A tryptophan on a loop marks this site, beside a stretch of helical surface rich in leucine and isoleucine. The target is an MGH1-like glycoside hydrolase domain-containing protein from Bacillota, possibly just one domain of it. Every structure and effect described here is a prediction, with no binding measurement behind it.

Target: MLGDPKLTTYIPEDIKNNLVSTLSSKRYLTEWGVATEAIDSPLYEDDAYWRGAIWGPTTLLLVGALEECEEIKLAEEIADKYCRLTSENGFAENFNAHTGEPLRDRSFAWTASSFLYLAAKLS

Starting binder: QNIFDFLSSMASPGSPSEFKKFAKDFLEFMVEGDGFEELAKEKADSVNYAILTLMTLQLAKIVIDFSDDEELVEKALKKLKKVLSQ

Co-folded model of the target and the binder:
Amino acid sequence: MLGDPKLTTYIPEDIKNNLVSTLSSKRYLTEWGVATEAIDSPLYEDDAYWRGAIWGPTTLLLVGALEECEEIKLAEEIADKYCRLTSENGFAENFNAHTGEPLRDRSFAWTASSFLYLAAKLS
Amino acid sequence: QNIFDFLSSMASPGSPSEFKKFAKDFLEFMVEGDGFEELAKEKADSVNYAILTLMTLQLAKIVIDFSDDEELVEKALKKLKKVLSQ
Repeated sequence: MLGDPKLTTYIPEDIKNNLVSTLSSKRYLTEWGVATEAIDSPLYEDDAYWRGAIWGPTTLLLVGALEECEEIKLAEEIADKYCRLTSENGFAENFNAHTGEPLRDRSFAWTASSFLYLAAKLS
Repeated sequence: QNIFDFLSSMASPGSPSEFKKFAKDFLEFMVEGDGFEELAKEKADSVNYAILTLMTLQLAKIVIDFSDDEELVEKALKKLKKVLSQ
């Protein structure tokens, strides 16, 4: 009987509002997208994979989850930033959150599929 | 093993069945690995808190959409709600 409940009921409303506030703050949402560490954190590193760098898979999944939470404007903003980032700087594995500069592998299949999916959502 | 070491070990999914496998492996990391223990330690205003929470939700949705492993999804979502209520 409980085969398909609305999944957003598993996140209390005050928690959702806090997540939205966090993801929209300039500490995490840069000109280039969602950093994986706060850019002002002592844990932040420009090129240490998940210590700040922007990644396609996390961007893709965060956009999808925000849409499920009916946070459409933030989801579109994040998707637009990532699509611009990859259009300008190529399909690198990850990107410097401060500058958008491509990092690591410069031809990364997951980045390409993330771009295509997000670009389709925006059109 | 933290969430980012887990994510770094994942192969890029190129097909729906590979993406389904990725989603199940992530939910297993959350439920049976260290994922929810990591989430319980995160500050509510950290991006890791947002990533772990929202990715769990989204990947659970993906597994349900493939009509697969409802028991794993239910366990993951119940644990998510419990951790978020702390």

The binder is an 86-residue helical miniprotein. Its helix 1 meets that tryptophan, target Trp50, while helix 4 lies along target Leu19, Leu61 and Leu62, and helix 5 covers target Tyr10 to Ile15. All mutations are in the binder, and each variant is built on and compared with the incumbent, the best design so far.

## Variant 1: A50I, E74V, K78F

Binder Ala50 rests against target Leu23. On helix 5, Glu74 has no stable contact and Lys78 grazes target Tyr10. The predicted effect is negative, and the complex cannot be modelled with confidence. Isoleucine may crowd a spot suited to alanine, but the loss of two surface charges could also matter.

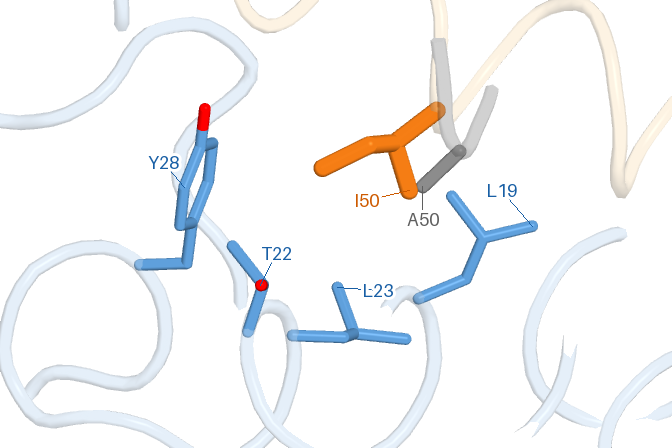
A50I near target Leu19, Thr22, Leu23 and Tyr28, with the old side chain gray, the new one orange and target residues blue. Dashes in these pictures mark polar contacts in a single prediction; the discussion ignores those that don't recur across predictions.

## Variant 2: F22L, E70T

Binder Phe22, on helix 2, lies against target Trp110, while Glu70 makes no lasting contact. This variant is predicted to bind more weakly. Neither new residue engages the target, and binder Ser8 loses its hydrogen bond to target Trp50. The smaller leucine may let helix 1 shift.

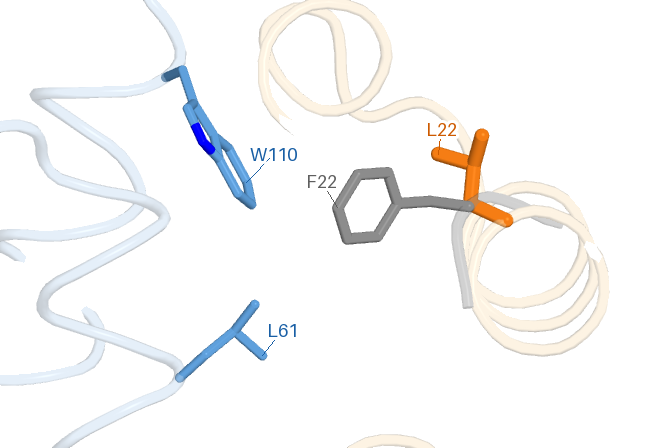
F22L with target Leu61 and Trp110.

## Variant 3: N48R, S85T

Binder Asn48, on helix 4, only brushes target Thr36, and Ser85 has no steady partner. The pair is predicted to be helpful and enters the incumbent. Arg48 hydrogen-bonds to the backbone of target Trp50, despite the nearby positive charge of target Arg51, and Thr85 settles against target Pro12. Arginine's reach and threonine's extra methyl could each contribute.

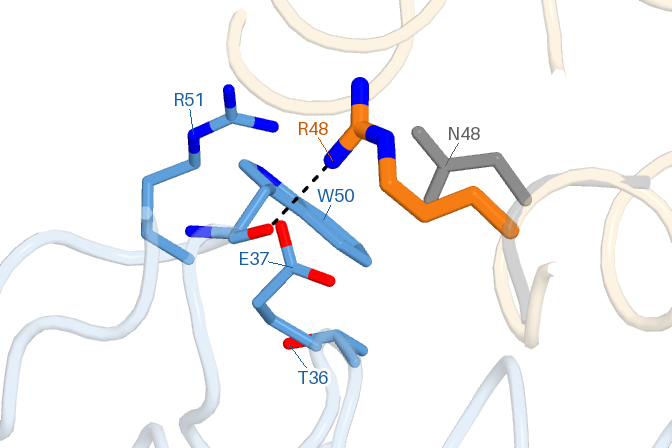
N48R among target Thr36, Glu37, Trp50 and Arg51.

## Variant 4: F4K, P13L, I62F

Binder Phe4 lies on target Trp50, the loop residue Pro13 on target Trp110, and Ile62 just reaches target Leu61. The mutations are predicted to be harmless, but bring no gain, so the incumbent stays. Lys4 trades aromatic packing for a like charge near target Arg51. Leu13 keeps proline's contact, Phe62 meets target Leu61, and binder Arg48 pairs with target Glu37, so gains may offset losses.

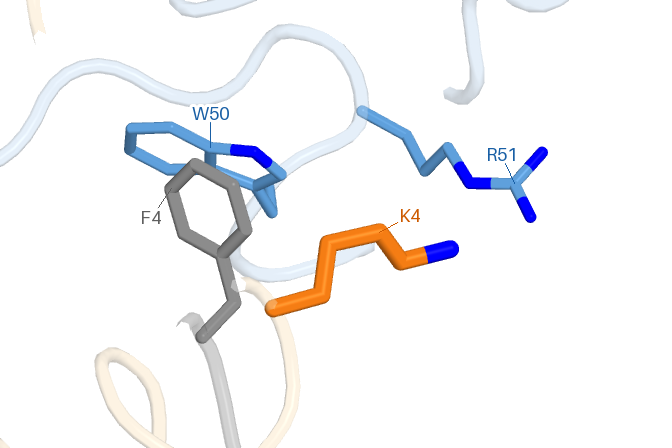
F4K beside target Trp50 and Arg51.

## Variant 5: F4I, V47F

Binder Phe4 contacts target Trp50, and Val47 nestles among target Tyr28, Thr36 and Glu37. The predicted effect is strongly negative, with no reliable binding mode. Since position 4 has already accepted lysine, I suspect the rigid ring at 47 fits poorly, though neither mutation is tested alone.

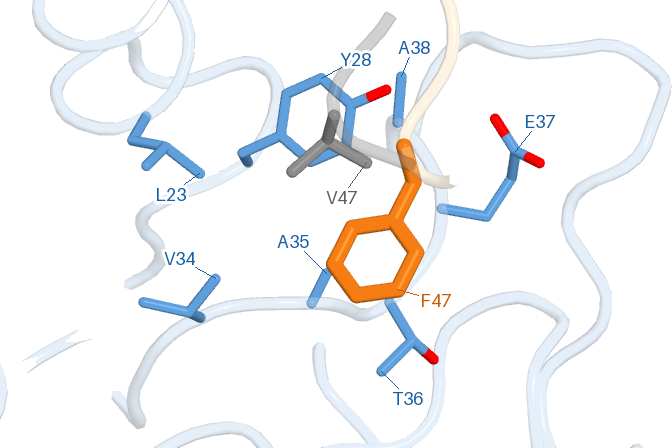
V47F with target Tyr28, Thr36, Glu37 and their neighbors.

## Variant 6: P13Y, Q58M, I62V

Binder Gln58 lies across target Leu61, Gly64 and Ala65, hydrogen-bonding to the backbone of the last. Pro13 touches target Trp110, and Ile62 skims target Leu61. Together the mutations are predicted to be very harmful, and the placement becomes uncertain. Methionine cannot donate glutamine's hydrogen bond, which is one plausible cause.

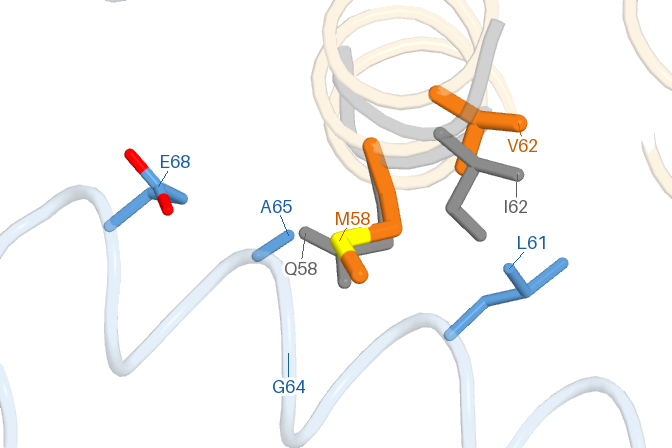
Q58M and I62V facing target Leu61, Gly64, Ala65 and Glu68.

## Variant 7: P13M, F22V, A60W

Binder Pro13 and Phe22 both contact target Trp110, while Ala60 is at the edge of target Leu7. Binding is predicted to be far weaker, and no trustworthy complex emerges. Shrinking one hydrophobic residue while greatly enlarging another may disturb the binder's own packing.

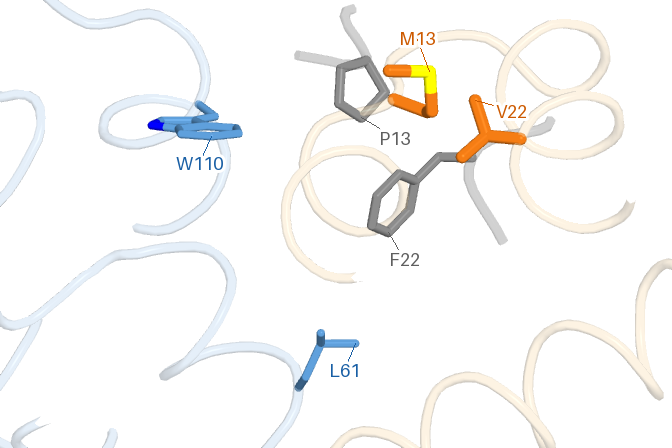
P13M and F22V near target Leu61 and Trp110.

## Variant 8: I64R, E70K, K81R

Binder Ile64 and Glu70 have no steady contact in the incumbent, and Lys81 leans on target Tyr10. This variant is predicted to bind more tightly and becomes the incumbent. Arg64 forms a salt bridge with target Asp4, hydrogen-bonds to the backbone of target Pro5 and lies against target Leu7. Lys70 and Arg81 only graze target Asp4 and Tyr10, respectively. Positive charge probably suits this acidic corner.

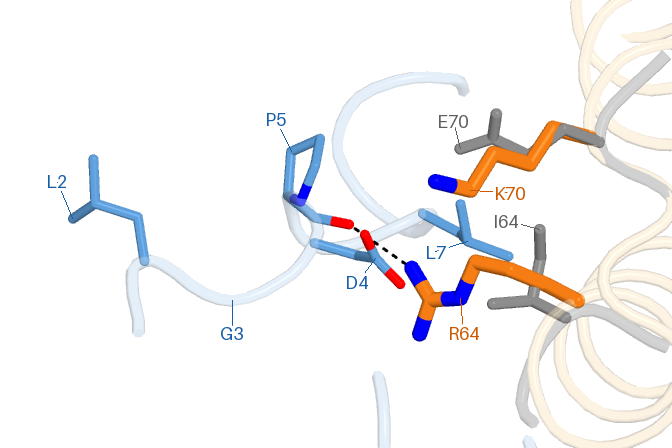
I64R and E70K near target Asp4, Pro5 and Leu7.

## Variant 9: L59N, V73A

Binder Leu59 contacts target Leu61, and Val73 lightly touches target Leu7. The predicted effect is neutral, leaving the incumbent in place. Asn59 still meets target Leu61, while Ala73 is out of contact. Neither position seems to depend on a large hydrophobic side chain.

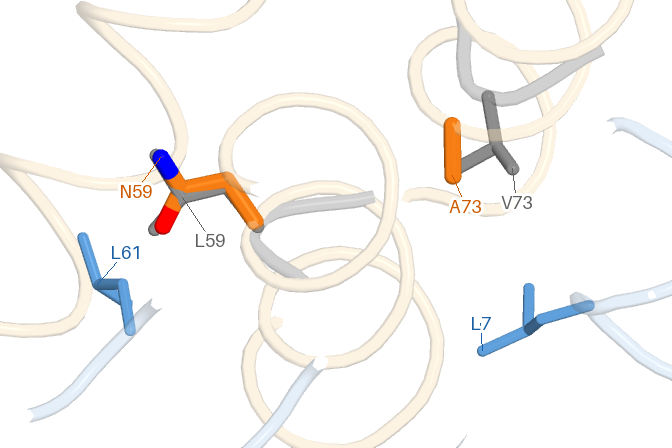
L59N and V73A with target Leu7 and Leu61.

## Variant 10: R48K, L57W, Q58N

Binder Arg48 bonds to the backbone of target Trp50, and Gln58 to that of target Ala65. Leu57 sits against target Leu7, Thr8 and Ile11. The combination is predicted to be very harmful. Lys48 turns to target Thr36 and Glu37, and Trp57 spreads to target Ala65 and Glu68. Asn58 bonds to the backbone of target Leu61 but loses glutamine's packing. Binder Arg64 and Leu77 both leave target Leu7, perhaps displaced by the indole.

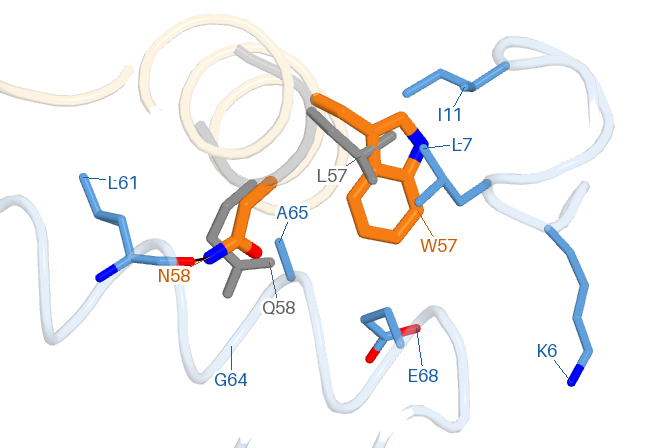
L57W and Q58N among target Leu7, Ile11, Leu61, Ala65 and Glu68.

## Variant 11: R64H, K78M

Binder Arg64 engages target Asp4, Pro5 and Leu7, while Lys78 brushes target Tyr10. Weaker binding is predicted. His64 keeps only the Leu7 contact, and Met78 packs against target Tyr10. Shorter and mostly uncharged, histidine gives up polar contacts that this packing apparently cannot replace.

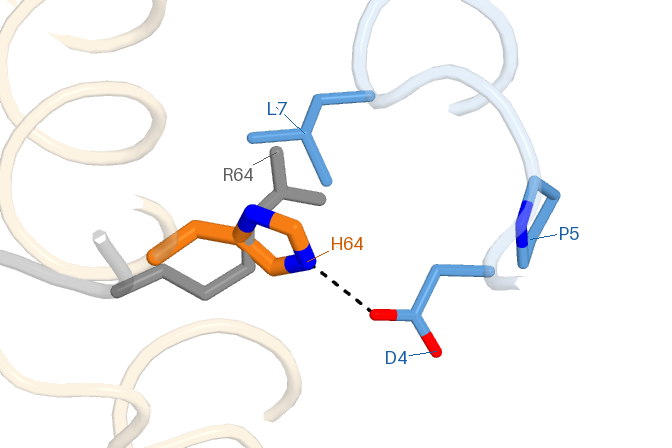
R64H beside target Asp4, Pro5 and Leu7.

## Variant 12: V47L, L57M

Binder Val47 contacts target Tyr28, Thr36 and Glu37, and Leu57 contacts target Leu7, Thr8 and Ile11. These conservative mutations are predicted to be harmful. Both keep their partners, with Leu47 adding target Thr22 and Met57 adding target Ala65. However, binder Asp45 and Gln58 lose hydrogen bonds, suggesting that the longer side chains nudge helix 4 out of position.

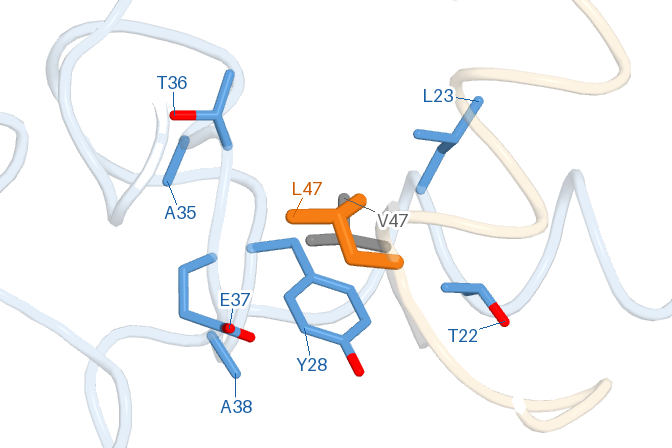
V47L near target Thr22, Tyr28, Thr36 and Glu37.

## Variant 13: P13A, V47E

Binder Pro13 rests on target Trp110, and Val47 on target Tyr28, Thr36 and Glu37. The predicted effect is strongly positive, and both mutations are carried forward. Glu47 forms a salt bridge with target Arg27 while still lying against Tyr28. Ala13 has no steady contact and binder Phe22 leaves target Trp110, but binder Met10 now packs against target Trp55, Pro57 and Thr58. The charge pair and a reseated helix 1 may share the credit.

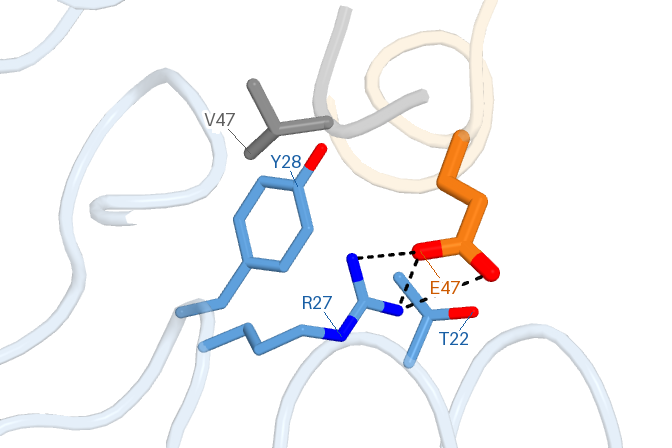
V47E with target Thr22, Arg27 and Tyr28, the old binder laid onto the new pose.

## Variant 14: F4Q, I51M, L84Y

Binder Phe4 touches target Trp50, Ile51 sits among target Tyr28, Thr36 and Leu62, and Leu84 covers target Ile11 and Ile15. This variant is predicted to bind much more weakly. Gln4 stays on target Trp50 and bonds to its backbone. Met51 reaches further, to target Leu23, Trp50 and Thr58, but leaves Tyr28, and Tyr84 loses target Ile11. The original aliphatic shapes probably fit better.

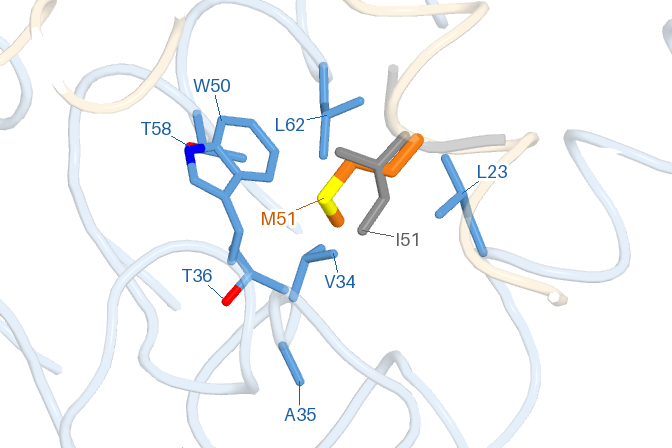
I51M among target Leu23, Thr36, Trp50, Thr58 and Leu62.

## Variant 15: A11F, L84W

Binder Ala11 touches target Trp110, and Leu84 lies on target Ile11 and Ile15. The predicted effect is negative. Phe11 reaches target Tyr49, Trp50, Trp55 and Pro57, while Trp84 adds target Tyr10 and Pro12. Binder Met10 loses target Trp55 and Thr58, so the new phenyl ring may simply compete for its place.

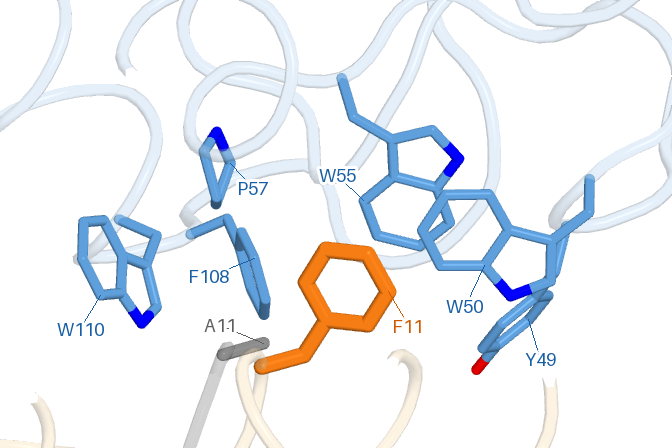
A11F with target Tyr49, Trp50, Trp55, Pro57 and Trp110.

## Variant 16: E47V, K61W

Binder Glu47 pairs with target Arg27 and contacts Tyr28, while Lys61 lies against target Glu68. These mutations are predicted to be very harmful. Val47 contacts target Tyr28 and Glu37 but cannot form the salt bridge. Trp61 adds target Leu7 and Ala65, yet removes a positive charge beside Glu68. Both electrostatic losses could count, as could binder Met10 slipping off target Trp55 and Thr58.

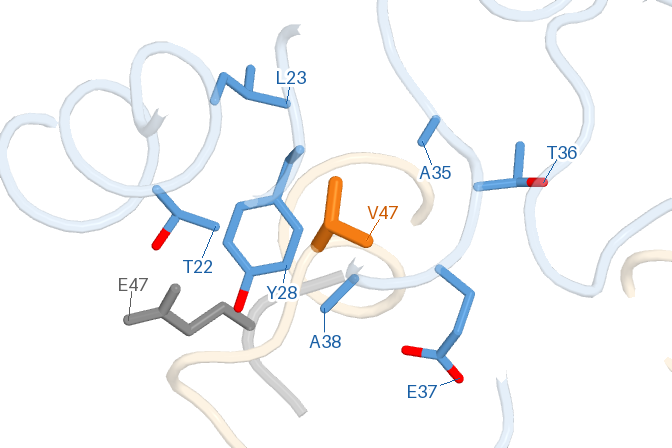
E47V near target Tyr28, Thr36 and Glu37, the old binder laid onto the new pose.

## Variant 17: Q58A, R81K, T85S

Binder Gln58 spans target Leu61, Gly64 and Ala65. Arg81 now bonds to the backbone of target Tyr10 and, like Thr85, touches target Pro12. Far weaker binding is predicted. Ala58 keeps only target Leu61, Lys81 merely leans on target Tyr10, and Ser85 disengages. Trimming these side chains probably costs both hydrogen bonding and packing.

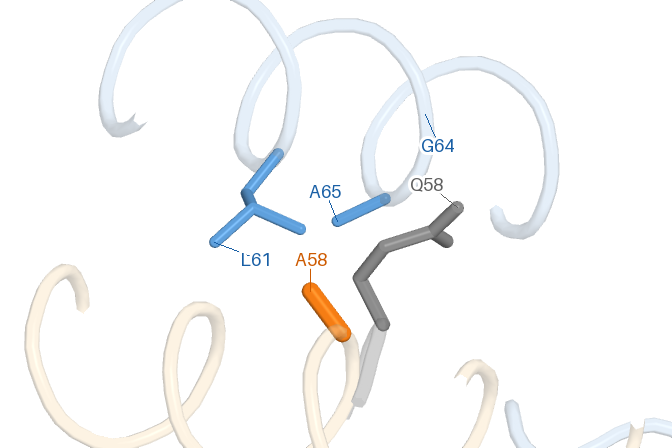
Q58A opposite target Leu61, Gly64 and Ala65.

## Variant 18: L57A, K78G

Binder Leu57 contacts target Leu7 and Ile11, and Lys78 skims target Tyr10. The pair is predicted to be harmful. Ala57 retains only target Leu7, and Gly78 has no steady contact. Alanine likely underfills a leucine-shaped space, while glycine may loosen helix 5.

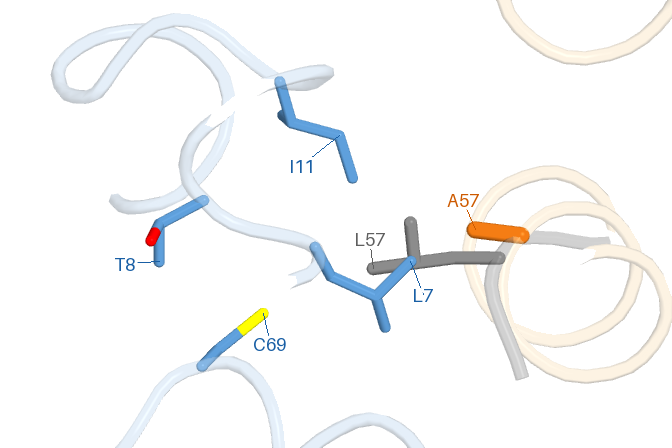
L57A with target Leu7, Thr8, Ile11 and Cys69.

## Variant 19: E47R, L84N

Binder Glu47 engages target Arg27 and Tyr28, and Leu84 covers target Ile11 and Ile15. Here the predicted effect is negative. Arg47 bonds through its backbone to target Tyr28 and reaches Leu43, but loses the salt bridge and approaches target Arg51. Asn84 keeps only target Ile15. Reversed charge and a polar group on a hydrophobic patch are both plausible costs.

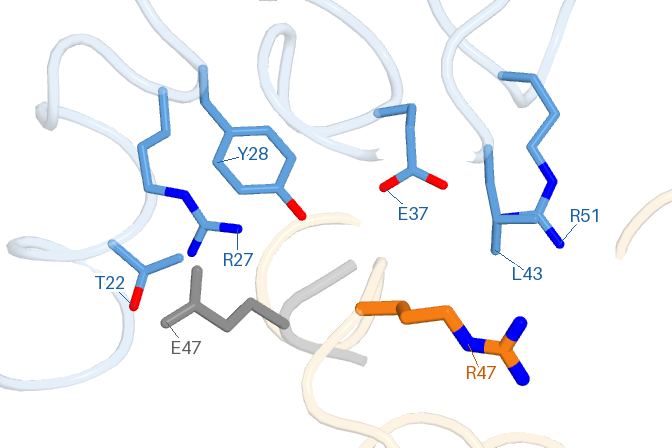
E47R among target Arg27, Tyr28, Glu37, Leu43 and Arg51.

## The final design and its target

The best design is variant 13, carrying P13A, V47E, N48R, I64R, E70K, K81R and S85T. It is predicted to bind far more tightly than the start, with a confidently modelled interface.

Final binder: QNIFDFLSSMASAGSPSEFKKFAKDFLEFMVEGDGFEELAKEKADSERYAILTLMTLQLAKIVRDFSDDKELVEKALKKLRKVLTQ

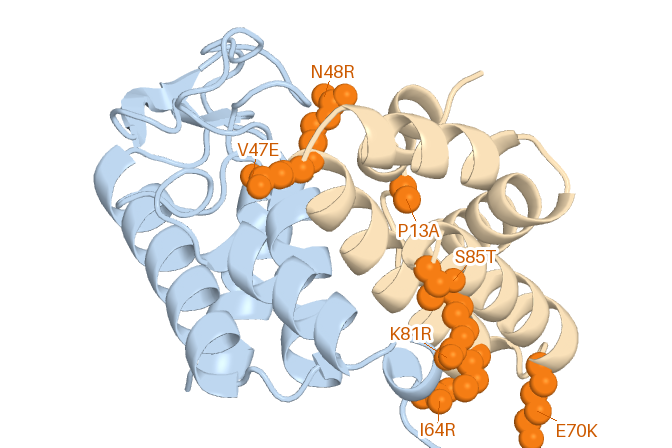
The final complex, with the target pale blue, the binder pale orange and side chains that differ from the start as orange spheres.

Because mutations came in groups, preferences at single positions remain inferences. The predictions favor an aliphatic face on binder helix 4, with Ile51, Leu54 and Met55 around target Leu62, and Leu57 on target Leu7 and Ile11. Binder Leu84 covers target Ile11 and Ile15, with Thr85 against target Pro12. On helix 1, Phe4, Leu7 and Ser8 meet target Trp50, and Met10 reaches target Trp55 to Leu61, with alanine at binder positions 11 and 13.

Around this core, the predictions favor long polar side chains: binder Glu47 opposite target Arg27, and binder Arg48, Gln58, Arg64 and Arg81 reaching the target backbone at Trp50, Ala65, Pro5 and Tyr10, respectively. Position 64 seems to suit a positive charge, although its salt bridge to target Asp4 is absent from the final model. The predictions argue against shortening these side chains, reversing the charge at 47, or putting aromatic bulk at binder positions 11, 47, 57, 61 and 84, even where a larger residue touches more of the target.